# Recognizing a helical face of an archaeal acylphosphatase

An exposed aromatic ring amid charged side chains poses two chemical problems at once. A binder must shelter the ring from water while offering partners to the polar groups it covers along the way. Here such a site lies on an acylphosphatase from the DPANN group, and the binder is an antibody Fv.

Target sequence: MRRVKVIIYGDVQGKYFRAGIKEKALFLDLNGYVKNNDDGSVTAILEGDDADIEEMIEFCKEGVRGASVDDVEVIEQDFKEEFDDFEIRY

Starting Fv: VH: EVQLEESGGGLVTPGGSLRLSCAASGYTLSDYSMSWVRQTPEKRLEWVAFIFHLGGKISYPDTVKGRFTISRDDAKNTLYLQMSSLQSEDTAMYYCTRYKGIYLDYWGRGTTLTVSS VL: QAVVTQESALTTSPGETVTLTCRSSTGAALKRRLVNWVQEKPDHLFTGLIGAADNRLAGVPVRFSGSLIGGKAALTITGAQTEDEAIYFCALVKKSKLVFGGGTKLTVL

Here is the predicted structure of the unmutated complex.
Amino acid sequence: MRRVKVIIYGDVQGKYFRAGIKEKALFLDLNGYVKNNDDGSVTAILEGDDADIEEMIEFCKEGVRGASVDDVEVIEQDFKEEFDDFEIRY
Amino acid sequence: EVQLEESGGGLVTPGGSLRLSCAASGYTLSDYSMSWVRQTPEKRLEWVAFIFHLGGKISYPDTVKGRFTISRDDAKNTLYLQMSSLQSEDTAMYYCTRYKGIYLDYWGRGTTLTVSS
Amino acid sequence: QAVVTQESALTTSPGETVTLTCRSSTGAALKRRLVNWVQEKPDHLFTGLIGAADNRLAGVPVRFSGSLIGGKAALTITGAQTEDEAIYFCALVKKSKLVFGGGTKLTVL
């Protein structure tokens, strides 16, 4: 079990990108949340298995149609088992 | 009014190939993840392919990996399952099913594949 | 070989309450979010009933309810009807994979 903070830079605050991250996280059995940041980036907090987190990071790097991802920053955090679902936060 | 209709099943000899189709109506196929699921003659349900609607991530169980290929044609609103190297264990009724989120909501009526000498 | 175990068959009568169960073959607790229930009626008519262990899907009669207690999933039909005679599968949606139980044949006499 692992926890990461993922910060996604680019033209990424369209309504489909956060919805796509949530749906992918549910299929990957990841917990956490995703939100738009005031600076135009998107933050996702991910808790779960290492391989599933890596697959989510690759999904974030690829983006969805209608989003243009310039960079993805991954910050390791201590696993806390803080979440029991995955949500879009506002 | 969501409907899923499978077609393309038939009788095939071992080692043969066949493509199944799943025509979707009442919704845009590319907005939802989909799976192919088969029901064996023993009435067991077995998952055989998955496609995620965003980015097209695909998964298969080991039993069919390398032999089956899921794909979709968004212009035709149709999901496909290309099957090759068919074996007697592949004999089943094949269904496409839709995910709303991670919930299975709609299923097609199935198409029968028989693999027999 | 199923990762999840269900009763093979149950019999009930119209008006009775019946509960179908779904548990991990290893005894591990099932995770609520992963659990789906699917109904198969004659002639190959499959319908989703329940998602996330207890969320009734649209159009599903209120007599169907789901629960997860002690790591085991249950499908309860309160006031069973003759048209509820069917095969009921539990399914886990996990890591883009789909795992089914063996199905419970419900007879309503």
């Amino acid at each position: 079990m692992r926890r990461v903070k993922v910060i996604i830079y680019g033209d990424v605050q369209g309504k489909y990108f956060r919805a796509g991250i949530k749906e992918k996280a549910l299929f990957l059995d990841l917990n956490g949340y995703v939100k738009n940041n005031d600076d135009g980036s998107v933050t996702a907090i991910l808790e779960g298995d290492d391989a599933d987190i890596e697959e989510m990071i690759e999904f974030c790097k690829e983006g969805v149609r209608g989003a243009s991802v310039d960079d993805v920053e991954v910050i390791e955090q201590d696993f806390k088992e803080e979440f029991d679902d995955f949500e879009i936060r506002y | 009014e969501v409907q899923l209709e499978e077609s393309g099943g038939g009788l095939v000899t071992p080692g043969g190939s066949l493509r199944l189709s799943c025509a979707a109506s009442g919704y845009t196929l590319s907005d939802y993840s989909m799976s192919w699921v088969r029901q064996t003659p023993e009435k067991r349900l077995e998952w055989v392919a998955f496609i995620f609607h965003l980015g097209g991530k695909i998964s298969y169980p080991d039993t069919v990996k390398g032999r089956f290929t899921i794909s979709r044609d968004d212009a035709k609103n149709t999901l496909y399952l290309q099957m090759s190297s068919l074996q007697s264990e592949d004999t089943a009724m094949y269904y496409c099913t839709r995910y709303k989120g991670i919930y299975l909501d709609y299923w097609g009526r199935g198409t029968t594949l028989t693999v027999s000498s | 070989q199923a990762v999840v175990t269900q009763e093979s068959a149950l019999t009930t009568s119209p008006g009775e309450t019946v509960t179908l169960t779904c548990r991990s073959s290893t005894g591990a607790a099932l995770k609520r979010r992963l659990v789906n229930w699917v109904q198969e009626k004659p002639d190959h008519l499959f319908t989703g009933l329940i998602g996330a262990a207890d969320n009734r899907l649209a159009g599903v009669p209120v007599r169907f309810s789901g629960s997860l207690i002690g790591g085991k999933a249950a499908l309860t039909i309160t006031g069973a009807q003759t048209e509820d005679e069917a095969i009921y599968f539990c399914a886990l949606v996990k890591k883009s994979k789909l795992v089914f139980g063996g199905g419970t044949k419900l007879t309503v006499l």

The structures and every effect on binding come from computational prediction, not from measurement. Heavy and light chain residues carry the prefixes H: and L:, target residues carry none, and numbering is sequential along each chain.

At the start, H:S33, H:F50, H:F52, H:Y99, H:I102 and L:V93 surround the target's helical residue F27. The light chain also presents basic residues to D29, D49, D52 and D85. Each mutant is compared with the parent sequence, the best design up to that point.

## The acidic rim and the helical face

The first mutant, K to H at position L:31, is predicted to be about equivalent to the parent sequence. In CDR-L1, a salt bridge to D29 gives way to a hydrogen bond with the backbone of D84, while L:R33 loses its bond to the L30 backbone. This particular ion pair appears dispensable.

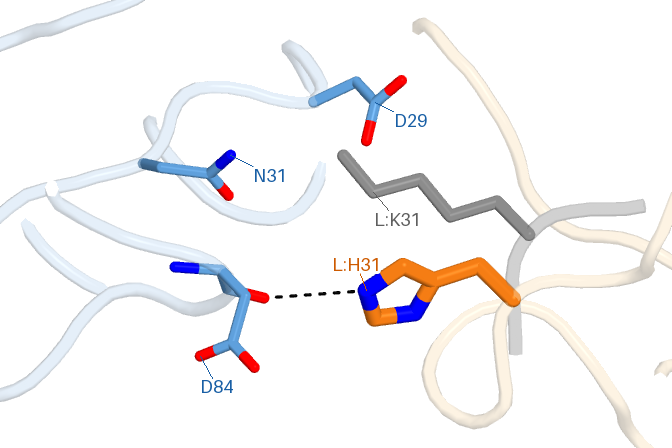
K to H at position L:31, near D29, N31 and D84, with the old side chain in gray, the new in orange and target residues in blue. Only one of the repeated predictions is pictured each time, with dashes for its possible hydrogen bonds; only those that persist from model to model count as bonds in the text.

F to Y at position H:52 is computed to be unfavorable. This CDR-H2 ring still packs against E23, K24, F27 and F59, and its hydroxyl adds hydrogen bonds to E23 and the K24 backbone. L:R32 and L:R33 also gain contacts, but H:S33 leaves F27. The new bonds may not repay the cost of burying a hydroxyl in a space that fits phenylalanine.

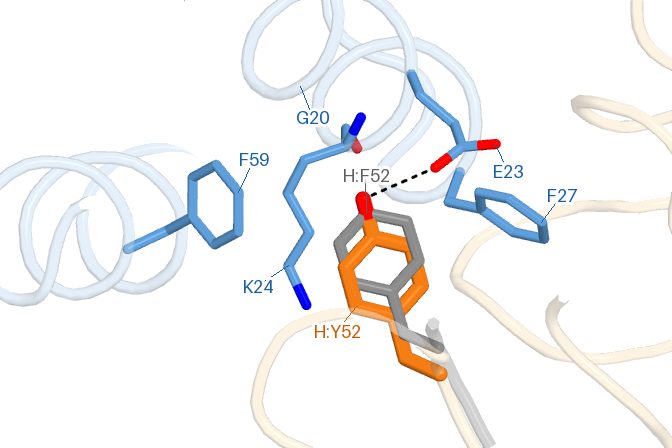
F to Y at position H:52, among G20, E23, K24, F27 and F59.

With K changed to D at position L:95, predicted binding falls. The CDR-L3 backbone keeps its hydrogen bond to F27, but salt bridges to D49 and D52 vanish and a carboxylate now sits near D52. H:L54 also loses F59 and V64. Losing the lysine's charge pairing is a likely cause.

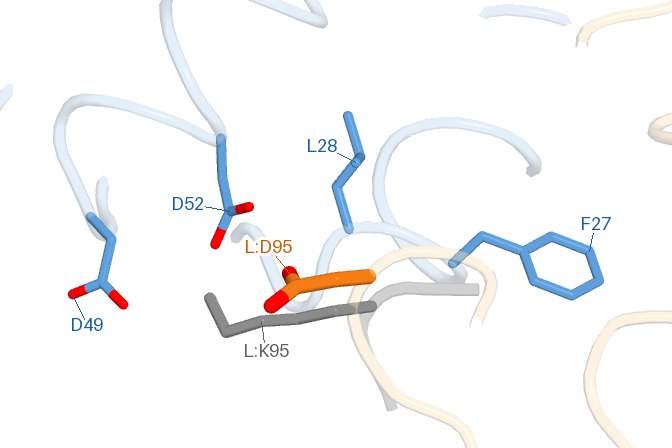
K to D at position L:95, with F27, L28, D49 and D52.

R to H at position L:33 scores about the same as the parent sequence in the model. The CDR-L1 arginine packs on L26, pairs with D29 and D85, and hydrogen-bonds to N31 and the L30 backbone. Histidine retains only the L26 packing and a hydrogen bond to D29. The contacts do not explain why so much can be lost so cheaply.

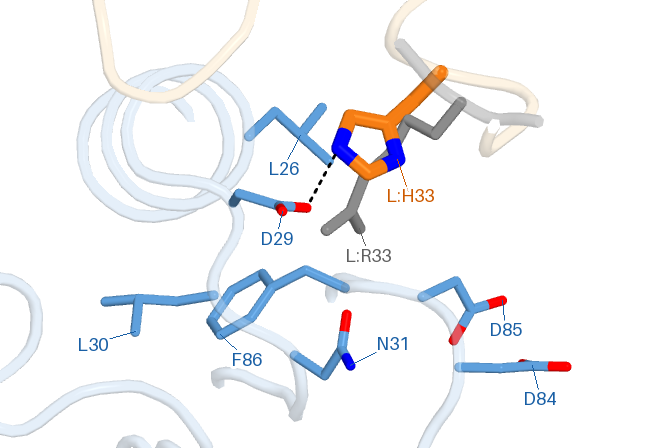
R to H at position L:33, near L26, D29, N31 and D85.

## Around E23

H to K at position H:53 is predicted to be strongly unfavorable. The CDR-H2 histidine both packs against E23 and hydrogen-bonds to it, whereas the lysine mutant yields no reliable bound structure. The ring's shape may matter more than an opposite charge, though there are no new contacts to check this against.

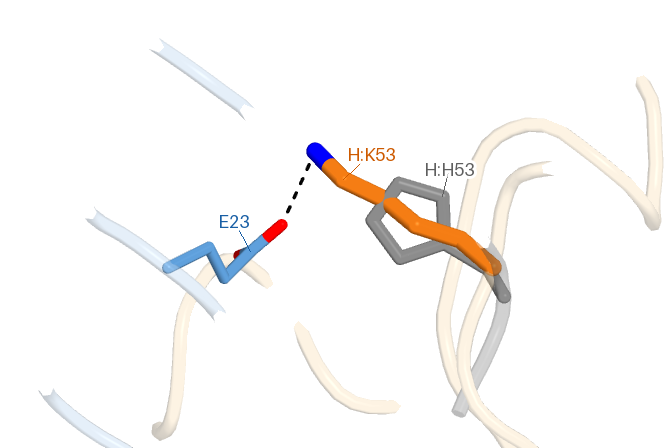
H to K at position H:53, beside E23.

With G changed to P at position H:101, modelled binding weakens. The CDR-H3 glycine only grazes E23 and F27, and proline packs on E23. That gain cannot account for the decline, which may instead reflect proline's constraint on the loop backbone.

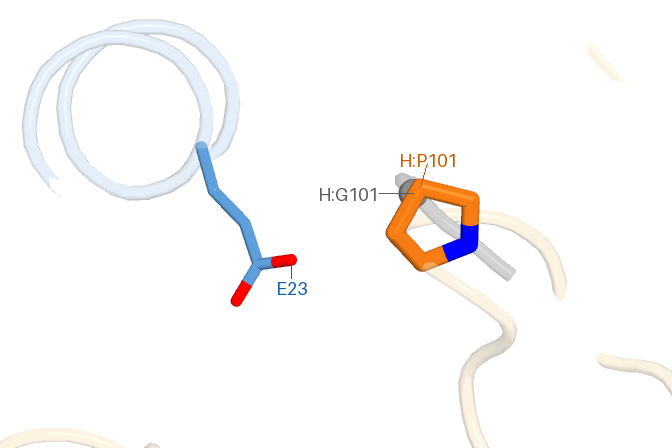
G to P at position H:101, beside E23.

G to M at the same position, H:101, is predicted to outperform the parent sequence. Methionine packs on K22 as well as E23. Both charged residues have hydrocarbon stems, and a long, flexible side chain can plausibly lie along them without proline's backbone restriction. H:M101 is carried forward.

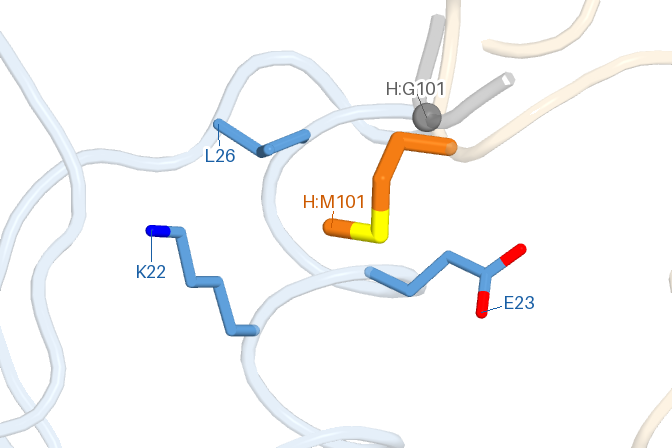
G to M at position H:101, with K22, E23 and L26.

## CDR-L1 and the loops bearing D29 and D85

L to H at position L:34 is computed to be favorable. Leucine makes only glancing contact with D29, while histidine packs against it and forms a hydrogen bond. A polar ring probably makes a better neighbor for this carboxylate than a hydrocarbon does. L:H34 joins the parent sequence.

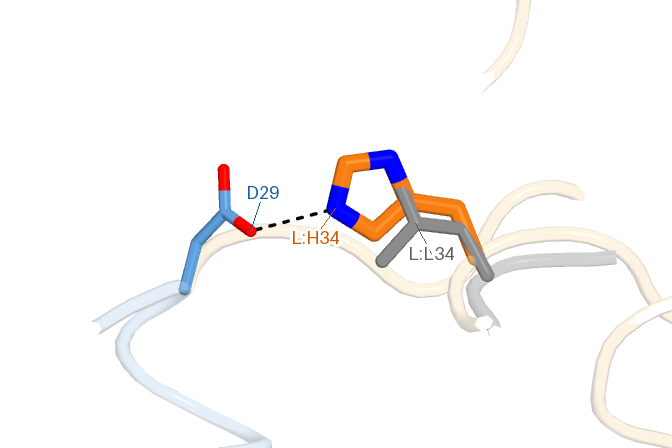
L to H at position L:34, beside D29.

With R changed to Y at position L:33, expected binding drops. Tyrosine packs on L26, D29 and D85 and hydrogen-bonds to D29 and N31. However, the arginine's salt bridges and its bonds to the D29 and L30 backbone disappear, and L:H34 stops packing on D29.

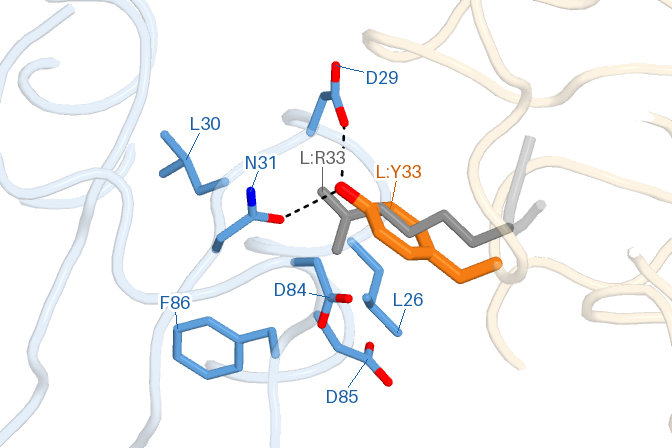
R to Y at position L:33, near L26, D29, N31 and D85.

R to F at position L:33 is also predicted to be worse than the parent sequence. Phenylalanine packs on L26 and D85, makes none of the arginine's polar contacts, and likewise costs L:H34 its packing. Since histidine is tolerated here, albeit in an earlier parent, lost charge may not be the whole explanation. The larger, less polar rings may disturb the fit around D29.

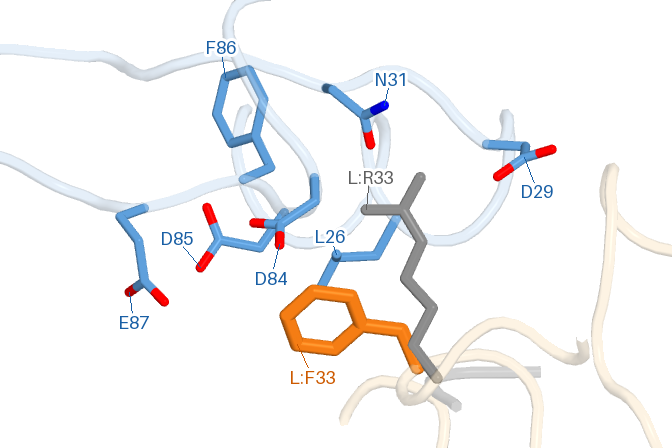
R to F at position L:33, near L26, D29, N31 and D85.

R to E at position L:32 has little computed effect. Arginine merely brushes D85, and glutamate finds no lasting partner. Meanwhile L:K31 trades its D29 salt bridge for a bond to the D84 backbone, and H:L54 leaves G20. Charge reversal seems tolerable at so peripheral a position.

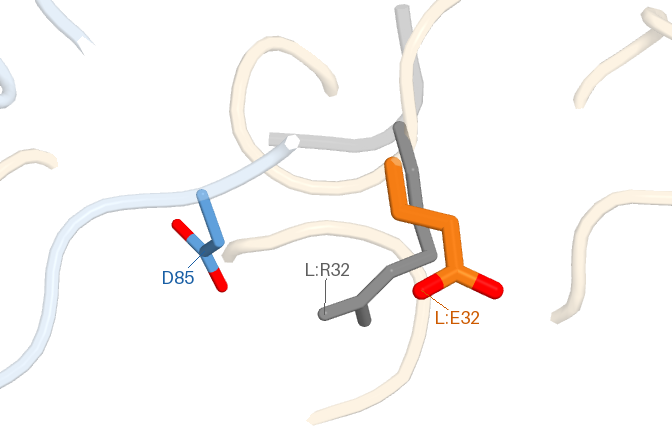
R to E at position L:32, near D85.

## The flanks of F27 and the patch around F59

With L changed to K at position H:54, predicted binding declines. The CDR-H2 leucine covers G20, F59 and V64, whereas lysine lies against R65. A new salt bridge from H:D31 to R65 and packing of L:K94 on D29 apparently cannot make up for leaving that nonpolar patch.

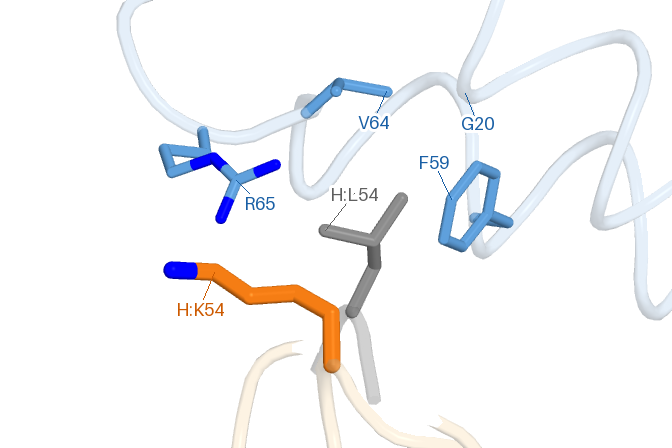
L to K at position H:54, with G20, F59, V64 and R65.

K to I at position L:95 is modelled as far worse than the parent sequence. Isoleucine keeps the backbone bond to F27 and packs on L28, but gives up D29 and both salt bridges. H:S33 and L:S96 also lose contacts with F27, and H:M101 leaves K22. Both a neutral and an acidic replacement fare poorly, suggesting that lysine's reach to D49 and D52 helps seat the wider interface.

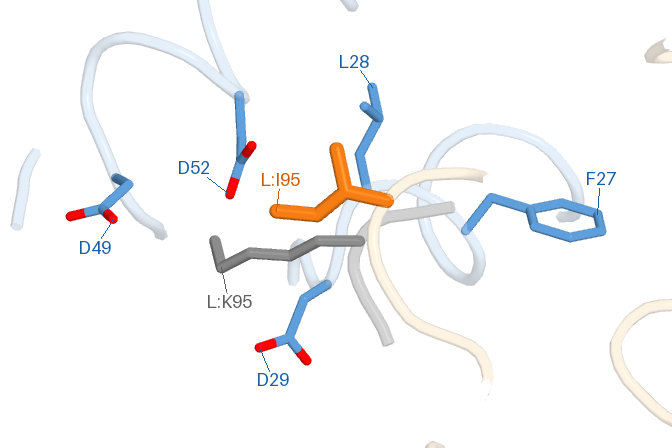
K to I at position L:95, with F27, L28, D29, D49 and D52.

F to R at position H:52 is computed to be highly unfavorable. Phenylalanine's packing against E23, K24, F27 and F59 gives way to no dependable model of the complex. A charged group is presumably hard to bury between two aromatic rings and beside K24.

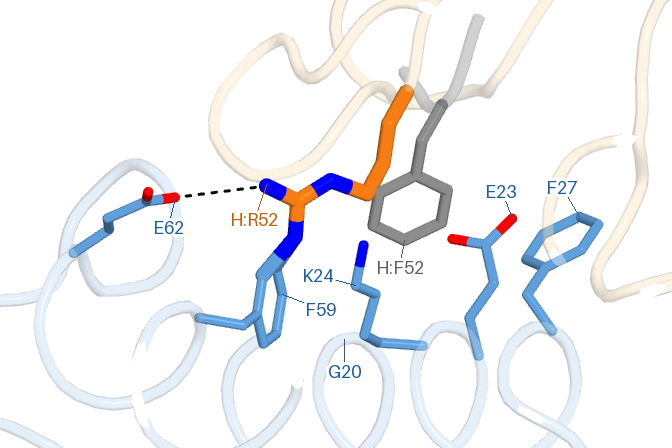
F to R at position H:52, among E23, K24, F27 and F59.

With G changed to D at position H:55, predicted binding rises. Glycine has no stable contact, while aspartate extends from CDR-H2 to pair with K24 and pack on F59. Elsewhere L:K94 and L:S96 gain contacts with D29 and F27, H:L54 loses V64, and L:K31 loses its D29 salt bridge. The K24 pairing probably outweighs the like charge of nearby E55, and H:D55 is kept.

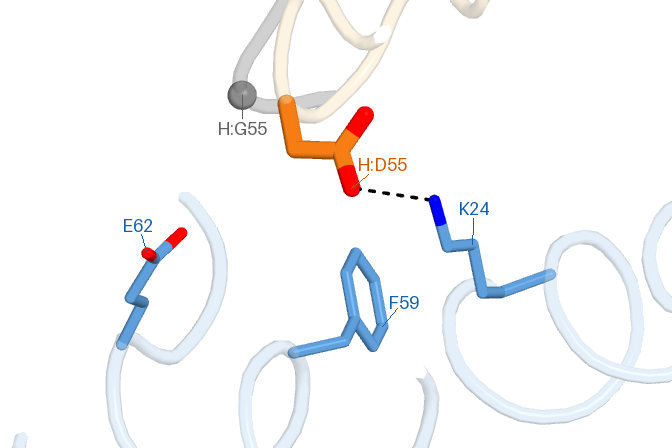
G to D at position H:55, with K24, F59 and E62.

F to I at position H:52 is predicted to fall below the parent sequence. Isoleucine retains only F27 of the ring's four partners. H:L54 picks up E23 and K24 and H:K57 packs on E55, but H:Y99 and L:V93 lose F27. Taken with tyrosine and arginine, this suggests that the position needs both a broad ring and a nonpolar tip.

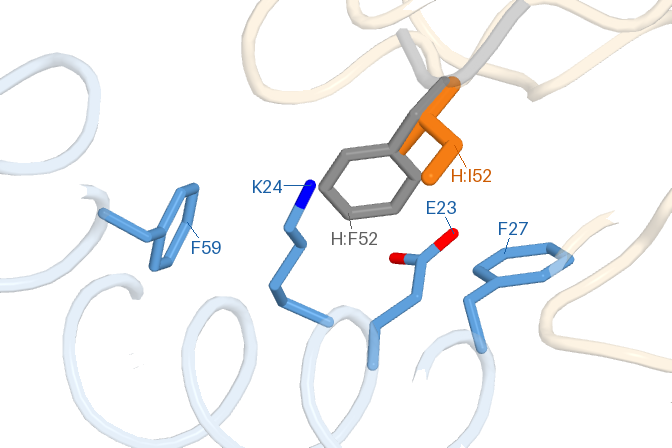
F to I at position H:52, with E23, K24, F27 and F59.

## The assembled interface

The best design combines H:M101, L:H34 and H:D55. It is predicted to bind far better than the starting Fv, and its interface is modelled with confidence.

Final Fv: VH: EVQLEESGGGLVTPGGSLRLSCAASGYTLSDYSMSWVRQTPEKRLEWVAFIFHLDGKISYPDTVKGRFTISRDDAKNTLYLQMSSLQSEDTAMYYCTRYKMIYLDYWGRGTTLTVSS VL: QAVVTQESALTTSPGETVTLTCRSSTGAALKRRHVNWVQEKPDHLFTGLIGAADNRLAGVPVRFSGSLIGGKAALTITGAQTEDEAIYFCALVKKSKLVFGGGTKLTVL

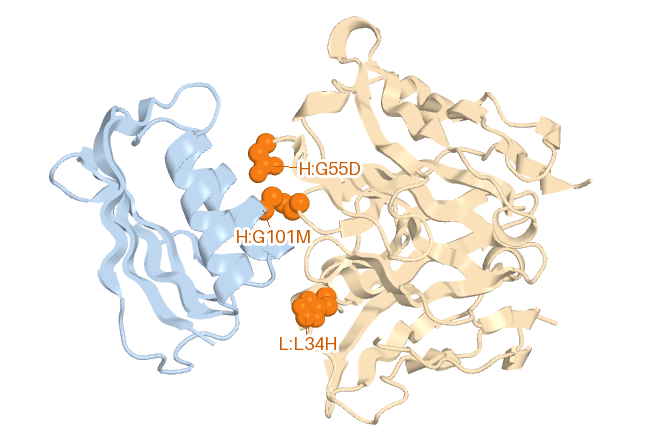
The final complex, with the target in pale blue, the binder in pale orange and the side chains changed from the start as orange spheres.

## What this target wants

The predictions favor a largely nonpolar enclosure for F27, with phenylalanine at H:52 bridging to F59, leucine at H:54 covering G20 and F59, and histidine at H:53 meeting E23. Lysine is preferred at L:95, where it pairs with D49 and D52 while the backbones of L:95 and L:96 hold F27. At L:33, arginine suits the acidic loops, and histidine is tolerated in the one setting tried.

All three predicted gains come from positions that at first make little or no contact. They supply a flexible nonpolar chain along K22 and E23 at H:101, a hydrogen-bonding ring for D29 at L:34, and a carboxylate for K24 at H:55. The positive charges at L:31 and L:32 appear to matter little.

The predictions argue against basic side chains at H:52, H:53 and H:54, tyrosine or isoleucine at H:52, proline at H:101, large aromatic rings at L:33, and replacing the lysine at L:95.